Biochemist: The target is acyl-CoA dehydrogenase from Enterobacterales: MKKLIIVFLLTIGTAVHAGDYKKSNGILSIFPEPDLAKFSINASHGDGYGVCEIEGKAISIGAEKGLRNQWVYNDQSSTCAVVISEQKNGTMKVITDKCENYCGVTAIGSFDGDYRKQ

The starting minibinder is: DENLDGYETFWILPEKDSNGKIIYRLINILDDKITIYTGTLKKEKSSDDKYKYLFEATDSDGNKYYIHAVSSSKISKVGSITKVFAKIIPKQ

Folding the sequences together gives this model.
């Protein structure tokens, strides 16, 4: 009778949890890779008039103090920048600059905030 | 102290424009605020695996700066990011 060998892969806890992160009227989807993260953000102010929508590949810049990870997206054809920071508690903080072209007028600024995995 | 006074972390992203010219994006993230500068490399010096760079750069509002950067690594190829320490000096 052959013994069943269970290879227990000791997964070092990842600093990043792929999937959906939510805030009031916003969803960040993030899928980390070794040197970048694929992401999308859909957000609004919840007033029913407009949305912000962006997707791209954010380059990993490592972790500053108090963070697990940080990524930067900067659209080559524009000045829009998105910074996604994974905090120690696993919350994803999003800050943006000059991303208004990805937004309906009434939704401008709705990308920014703390996105939590439920 | 004097050597790093006023220096902050920057990320340098070289990119080609439509004419093939290398344009540098210089990204500063401080106190949860992003500042993006677009610039051209004016001077580069290397000695003993230390690199010094001078950029002429413009922020998104059109303000102009010199950016003095130091790094232990050469700035990466187009499309790759390099961490540097840099000081921003307004031109006006």
């Amino acid at each position: 009778m052959k013994k069943l060998i269970i290879v227990f892969l000791l997964t070092i806890g990842t600093a990043v949890h792929a999937g959906d992160y939510k805030k009031s009227n916003g969803i960040l989807s993030i899928f980390p890779e070794p040197d970048l993260a694929k992401f999308s953000i859909n957000a609004s102010h919840g007033d029913g008039y407009g949305v912000c929508e962006i997707e791209g590949k954010a380059i990993s810049i490592g972790a500053e103090k108090g963070l697990r990870n940080q990524w930067v997206y900067n659209d080559q054809s524009s000045t829009c920048a998105v910074v996604i920071s994974e905090q120690k508690n696993g919350t994803m903080k999003v800050i943006t600059d000059k991303c208004e072209n990805y937004c309906g007028v009434t939704a401008i600024g709705s990308f920014d905030g703390d996105y939590r995995k439920q | 102290d004097e050597n790093l006074d006023g220096y902050e972390t920057f990320w340098i992203l070289p990119e080609k424009d439509s004419n093939g010219k290398i344009i540098y994006r210089l990204i500063n993230i401080l106190d949860d605020k992003i500042t993006i500068y677009t610039g051209t490399l004016k001077k580069e010096k290397s000695s003993d695996d230390k690199y010094k760079y001078l950029f002429e750069a413009t922020d998104s509002d059109g303000n102009k700066y010199y950016i003095h950067a130091v790094s232990s690594s050469k700035i990466s190829k187009v499309g790759s990011i390099t961490k540097v320490f840099a000081k921003i000096i307004p031109k006006q």

Structural biologist: The complexes we discuss are computed models, so every binding outcome is a prediction rather than a measurement.

Biochemist: What happens with I29P+I36L in the binder?

Structural biologist: Both isoleucines sit in strands, I29 against target V83 and I36 against target A81. By the model, this design is far less likely to bind than the start, which remains the current lead. No reliable pose emerges. Proline may disrupt the strand's backbone hydrogen bonding, though I cannot separate its effect from leucine's.

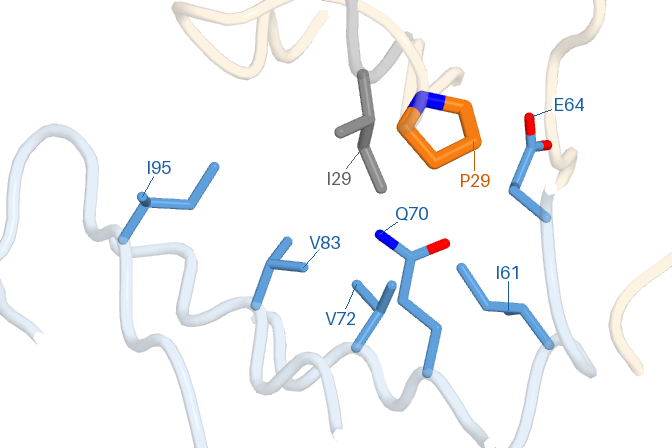
I29P is overlaid on the earlier pose, with the old side chain gray, the new one orange, and target residues including V72 and V83 blue. Here and below, any dashes link polar atoms that lie close in one sampled model; the description keeps to bonds found in a majority of the models.

Biochemist: How about D32F+I34Y?

Structural biologist: Loop residue D32 forms a salt bridge with target K93 and touches I95. I34, in strand 3, nestles among target A81, V83, I95, T96 and D97. The pair is computed to be strongly unfavorable, with no dependable placement. Phenylalanine cannot keep the charge pairing, and tyrosine may be too large for that patch.

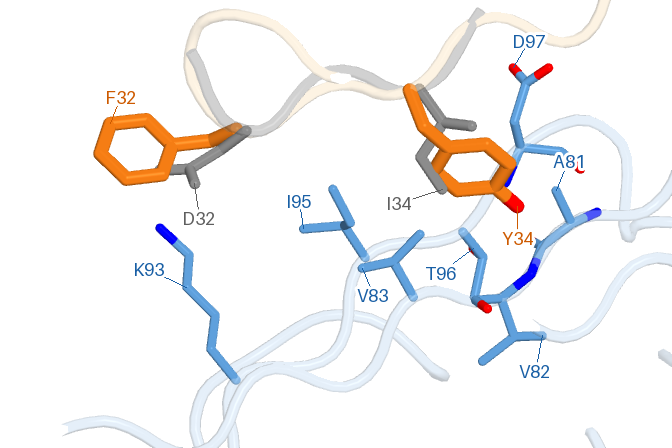
D32F+I34Y is superimposed on the earlier pose beside target V83, K93 and I95.

Biochemist: And R25H+I34N?

Structural biologist: Along with I34, this changes R25 in strand 2, which lies against target N74 and hydrogen-bonds to it and to the Q76 backbone. Binding becomes much less likely in the model, and the pose is uncertain. Asparagine probably suits the largely nonpolar patch poorly, while histidine lacks arginine's reach.

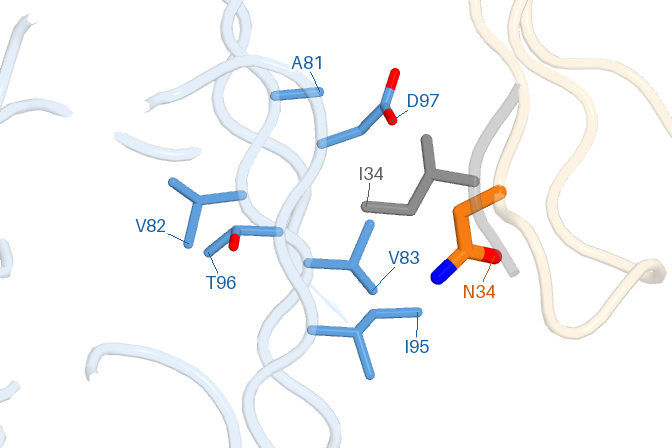
I34N is placed on the earlier pose among target A81, V83 and I95.

Biochemist: What does I29V+I81Y do?

Structural biologist: I29 meets target V83, and the binder's loop residue I81 rests on target I59. The substitutions are computed to be unfavorable, leaving no trustworthy contacts to read. Valine may fall short of its partner, or the bulkier tyrosine may fit awkwardly.

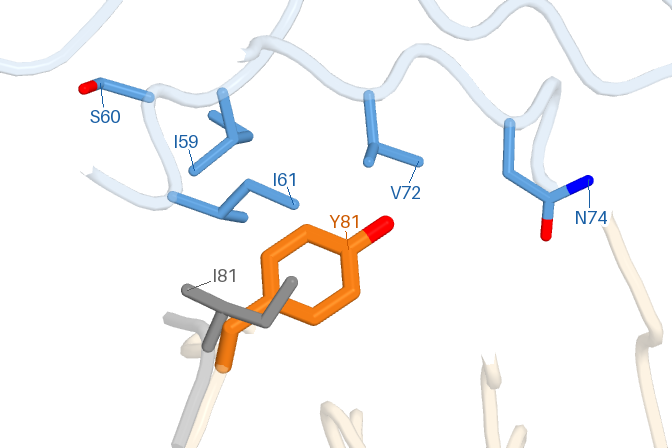
I81Y appears with target I59, S60 and I61.

Biochemist: Suppose the binder carries R25Y+I34Q.

Structural biologist: Those replace the arginine bonded to target N74 and Q76 and the isoleucine on the patch around target V83. The model makes this design far less likely to bind and gives it no settled pose. Glutamine, like asparagine, brings an amide to a surface that seems to prefer hydrocarbon, but tyrosine could contribute too.

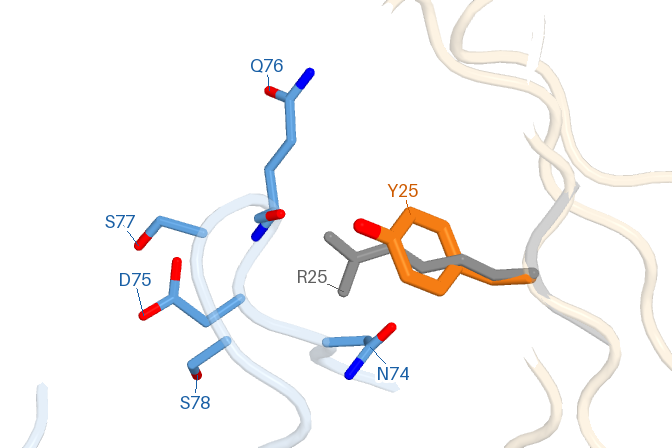
R25Y is overlaid on the earlier pose near target N74, Q76 and S78.

Biochemist: What about E15P+D32G?

Structural biologist: E15, in strand 1, leans on target Q76, and D32 pairs with target K93. The predicted chance of binding is about the same, so the current lead stays. P15 has no lasting contact, G32 only grazes target I95, and R25 stops packing against target N74. Binder K16 gains a hydrogen bond to target Q76, which may offset these losses. The salt bridge appears dispensable here.

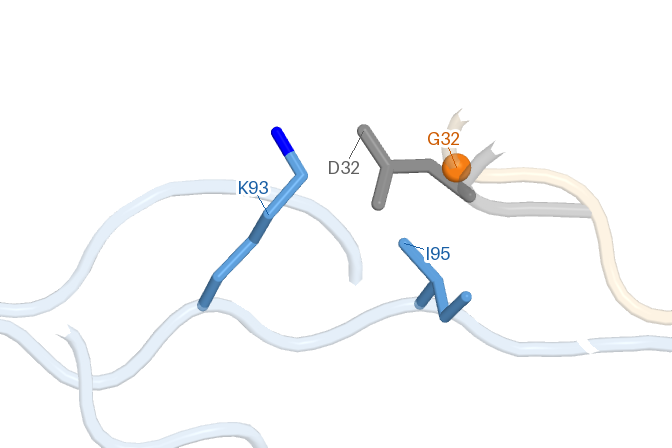
D32G is shown beside target K93 and I95.

Biochemist: How does R25A+I36H fare?

Structural biologist: R25 bonds to target N74 and Q76, while I36 touches target A81. This pair is computed to be roughly neutral and is not kept. A25 hardly reaches N74, but H36 hydrogen-bonds to it and to the backbone of target T79, also packing against T79. A polar residue at 36 may thus take over some of arginine's work.

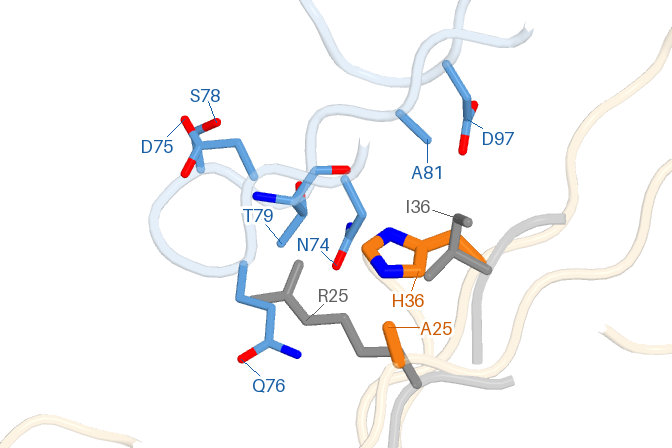
R25A+I36H is shown with target N74, Q76, T79 and A81.

Biochemist: And I29L+D32T?

Structural biologist: I29 contacts target V83, and D32 contacts target K93 and I95. The design is less likely to bind, by the model, and its placement is unresolved. Since glycine at 32 is tolerated in another pairing, I suspect leucine's different shape, although threonine could also strain the loop.

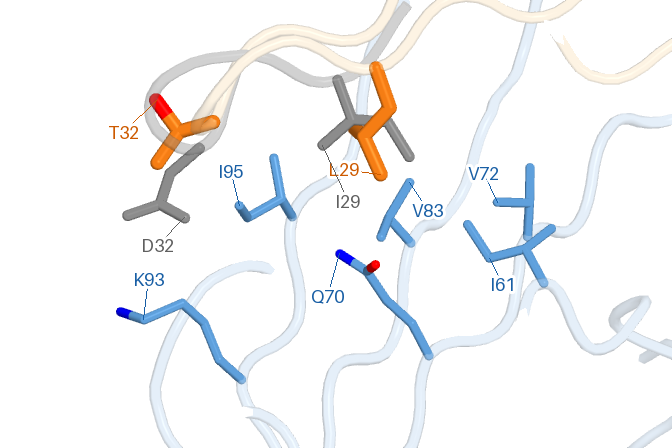
I29L+D32T appears near target V83, K93 and I95.

Biochemist: What comes of W11Y+I29V?

Structural biologist: W11, in strand 1, lies against target I61 and E64, with I29 on target V83. The computed effect is unfavorable, with no clear pose. Both replacements are smaller, so they may cover less nonpolar surface. Both designs with I29V lose ground, but neither isolates it.

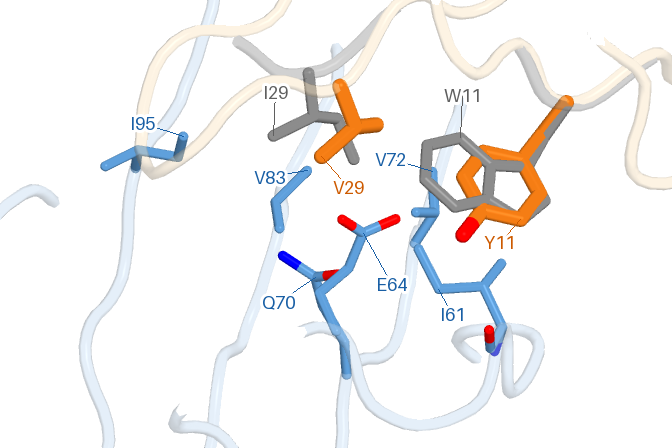
W11Y+I29V is superimposed on the earlier pose by target I61, E64 and V83.

Biochemist: What about K16R+K33E?

Structural biologist: These strand lysines only brush the target, K16 at Q76 and K33 at I95. The model rates binding as less likely and offers no firm placement. Such faint starting contacts do not explain the result.

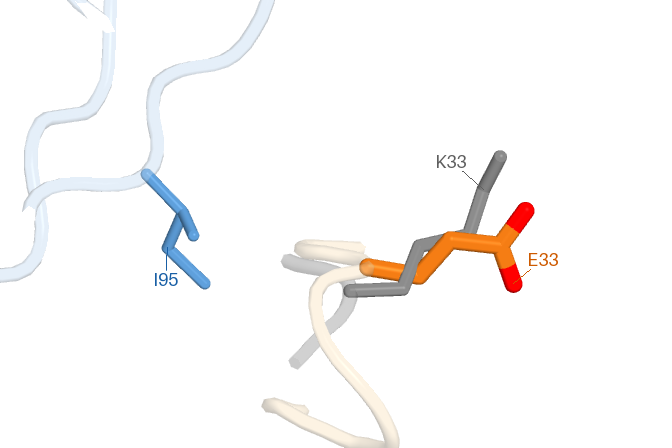
K33E is drawn beside target I95.

Biochemist: How does the model treat E15T+I81W?

Structural biologist: E15 rests on target Q76, and binder I81 on target I59. The combination is computed to be unfavorable, and its contacts are uncertain. As with tyrosine, a large ring at 81 may be hard to accommodate, though threonine's share is unknown.

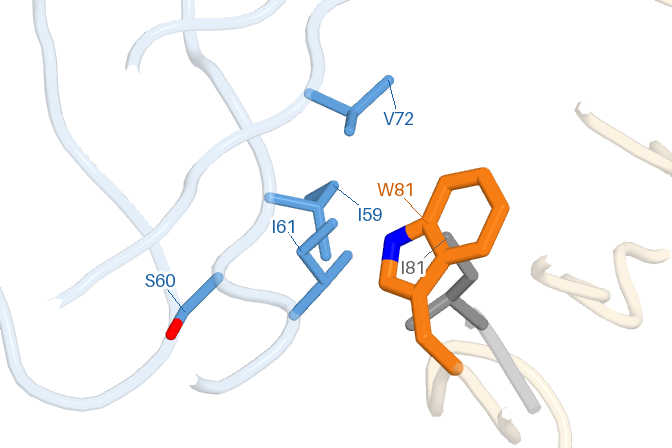
I81W is shown with target I59, I61 and V72.

Biochemist: And R25N+I29F?

Structural biologist: R25 reaches target N74 and Q76, and I29 sits on target V83. This design is predicted to be less likely to bind, without a convincing pose. Every replacement of I29 has accompanied a setback, suggesting a close fit for isoleucine, but each comes with another substitution.

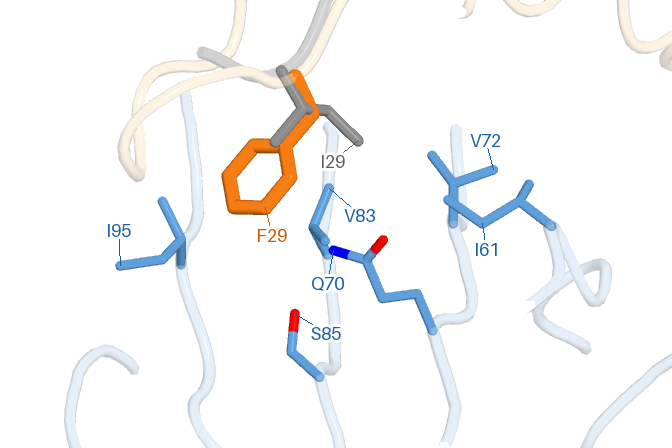
I29F appears among target V72, V83 and I95.

Biochemist: What does I27F+K33F give?

Structural biologist: I27, in strand 2, just skims target V72, as K33 does target I95. The modelled likelihood of binding hardly changes, and the start is still the current lead. F27 settles against target V72 and N74, F33 remains marginal, and binder D31 gains a backbone hydrogen bond to target K93. Added contacts evidently need not improve the prediction.

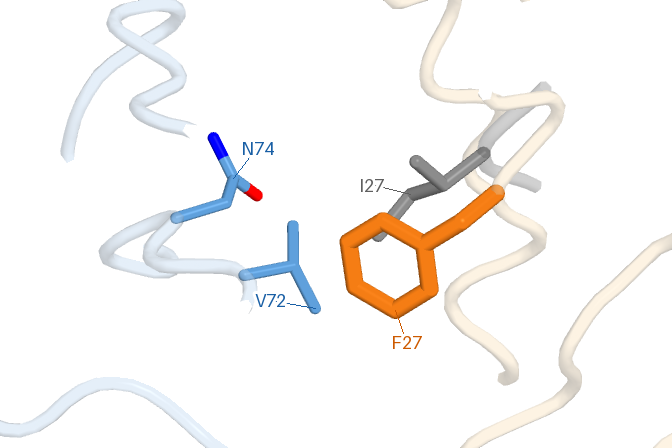
I27F is drawn with target V72 and N74.

Biochemist: How about I36Q+I88V?

Structural biologist: I36 touches target A81, while I88, in strand 6, has no persistent target contact. The design is more likely to bind, by the model, and becomes the current lead. Q36 keeps the A81 contact and adds hydrogen bonds to target D97 and the T79 backbone. V88 stays out of contact, and binder S60 loses its packing against target K98. Glutamine's reach to polar partners is the likely benefit, though V88 could act through the fold.

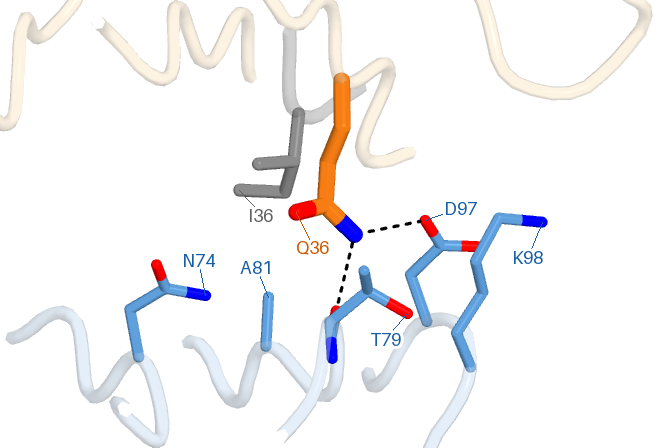
I36Q is shown with target T79, A81 and D97.

Biochemist: On that background, what does I34T+S60E do?

Structural biologist: I34 covers the patch around target V83 and I95, and the binder's loop residue S60 now only grazes target K98. The pair is computed to be highly unfavorable, with no reliable pose. Smaller, more polar threonine probably gives up packing, and any attraction between glutamate and K98 seems insufficient to compensate.

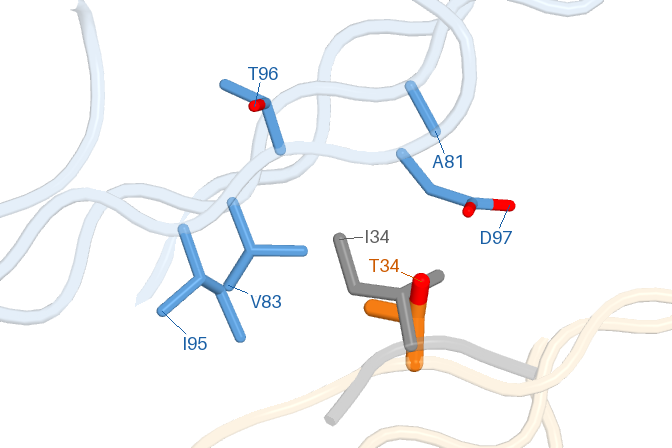
I34T is overlaid on the earlier pose among target A81, V83 and I95.

Biochemist: And R25H+I27K?

Structural biologist: In the current lead, R25 bonds to target N74 and the S78 backbone, while I27 lightly touches target V72 and N74. Predicted binding is far less likely, and the placement is unclear. Lysine may put a charge beside nonpolar V72, and histidine may not span arginine's hydrogen bonds.

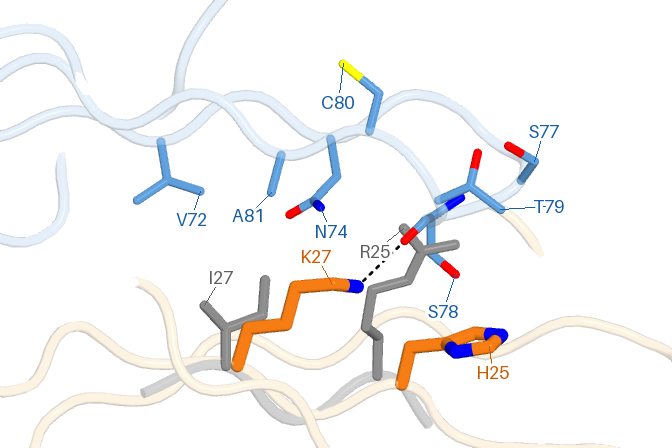
R25H+I27K appears near target V72, N74 and S78.

Biochemist: What happens with T9P+W11R?

Structural biologist: Both are in strand 1, where T9 skims target E64 and W11 rests on target I61. The computed effect is strongly unfavorable. Yet R11 keeps the I61 contact, forms a salt bridge with E64 and hydrogen-bonds to target Q70, while binder I81 also reaches I61. P9 has no stable contact. These contacts do not explain the loss; proline may distort the strand, or tryptophan's bulk may be missed.

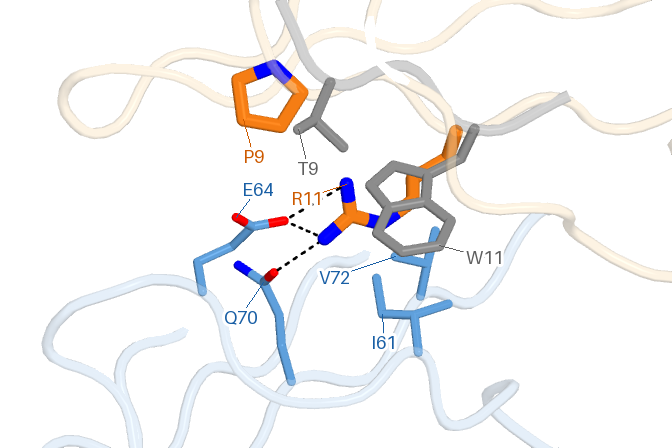
T9P+W11R is drawn with target I61, E64 and Q70.

Biochemist: How does R25L+Q36N fare?

Structural biologist: R25 hydrogen-bonds to target N74 and S78, and Q36 to target T79 and D97. The model finds this design much less likely to bind and cannot place it confidently. Leucine's side chain cannot hydrogen-bond, and asparagine is a carbon shorter than glutamine, so both polar attachments may fail together.

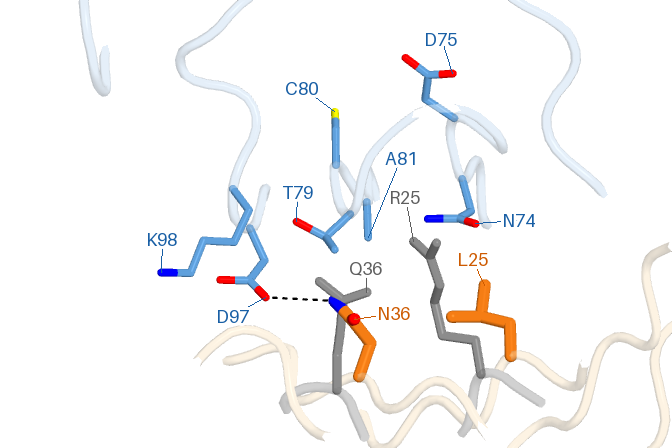
R25L+Q36N is shown beside target N74, T79 and D97.

Biochemist: What about E15L+H68D?

Structural biologist: In the current lead, neither E15 nor H68, in strand 5, holds a steady target contact. The pair is computed to be strongly favorable and is carried forward. L15 lies against target Q76, while D68 makes no lasting contact. Elsewhere, binder I27 now packs against target N74, and binder I81 against target I61. Leucine may help the sheet seat more closely, but D68 could matter through charge or folding, so neither gets sole credit.

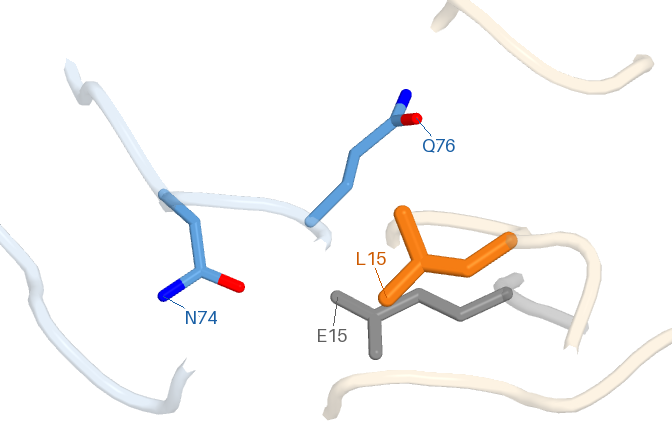
E15L appears with target N74 and Q76.

Biochemist: Which design is best overall?

Structural biologist: The one carrying E15L+I36Q+H68D+I88V. By the model, it is far more likely to bind than the start, and its interface is confidently predicted. Its sequence is: DENLDGYETFWILPLKDSNGKIIYRLINILDDKITQYTGTLKKEKSSDDKYKYLFEATDSDGNKYYIDAVSSSKISKVGSITKVFAKVIPKQ

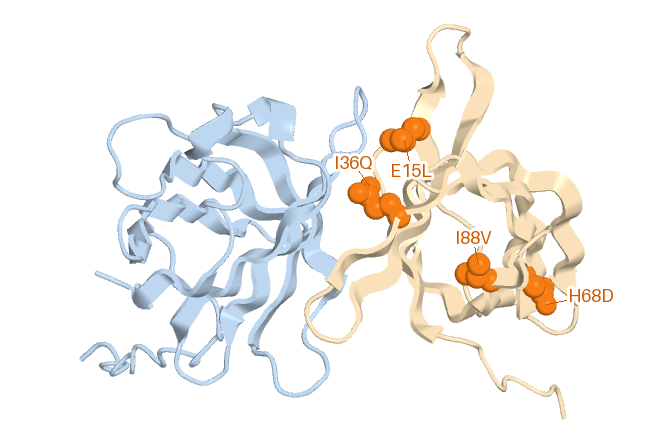
The whole final complex shows the target in pale blue and the binder in pale orange, with side chains that differ from the start as orange spheres.

Biochemist: So what does this target want from a binder?

Structural biologist: The predictions favor a nonpolar face against the target's strands: binder I34 on the patch around target A81, V83 and I95, I29 on target V83, W11 on target I61, and I81 on target I59 and I61. Beside it, they favor long hydrogen-bonding side chains, with R25 reaching target N74 and the S78 backbone, and Q36 reaching target N74, D97 and the T79 backbone. Nonpolar L15 and I27 add packing against target Q76 and N74, respectively. Salt bridges join binder D32 to target K93 and binder K83 to target E64, though the former seems optional.

The predictions argue against polar residues or tyrosine at 34, reshaping I29, large rings at 81, and proline at 9 or 29, although proline at 15 is tolerated. Losing R25 is neutral only in the design where H36 supplies nearby hydrogen bonds. Because the substitutions all come in pairs, each of these preferences remains an inference.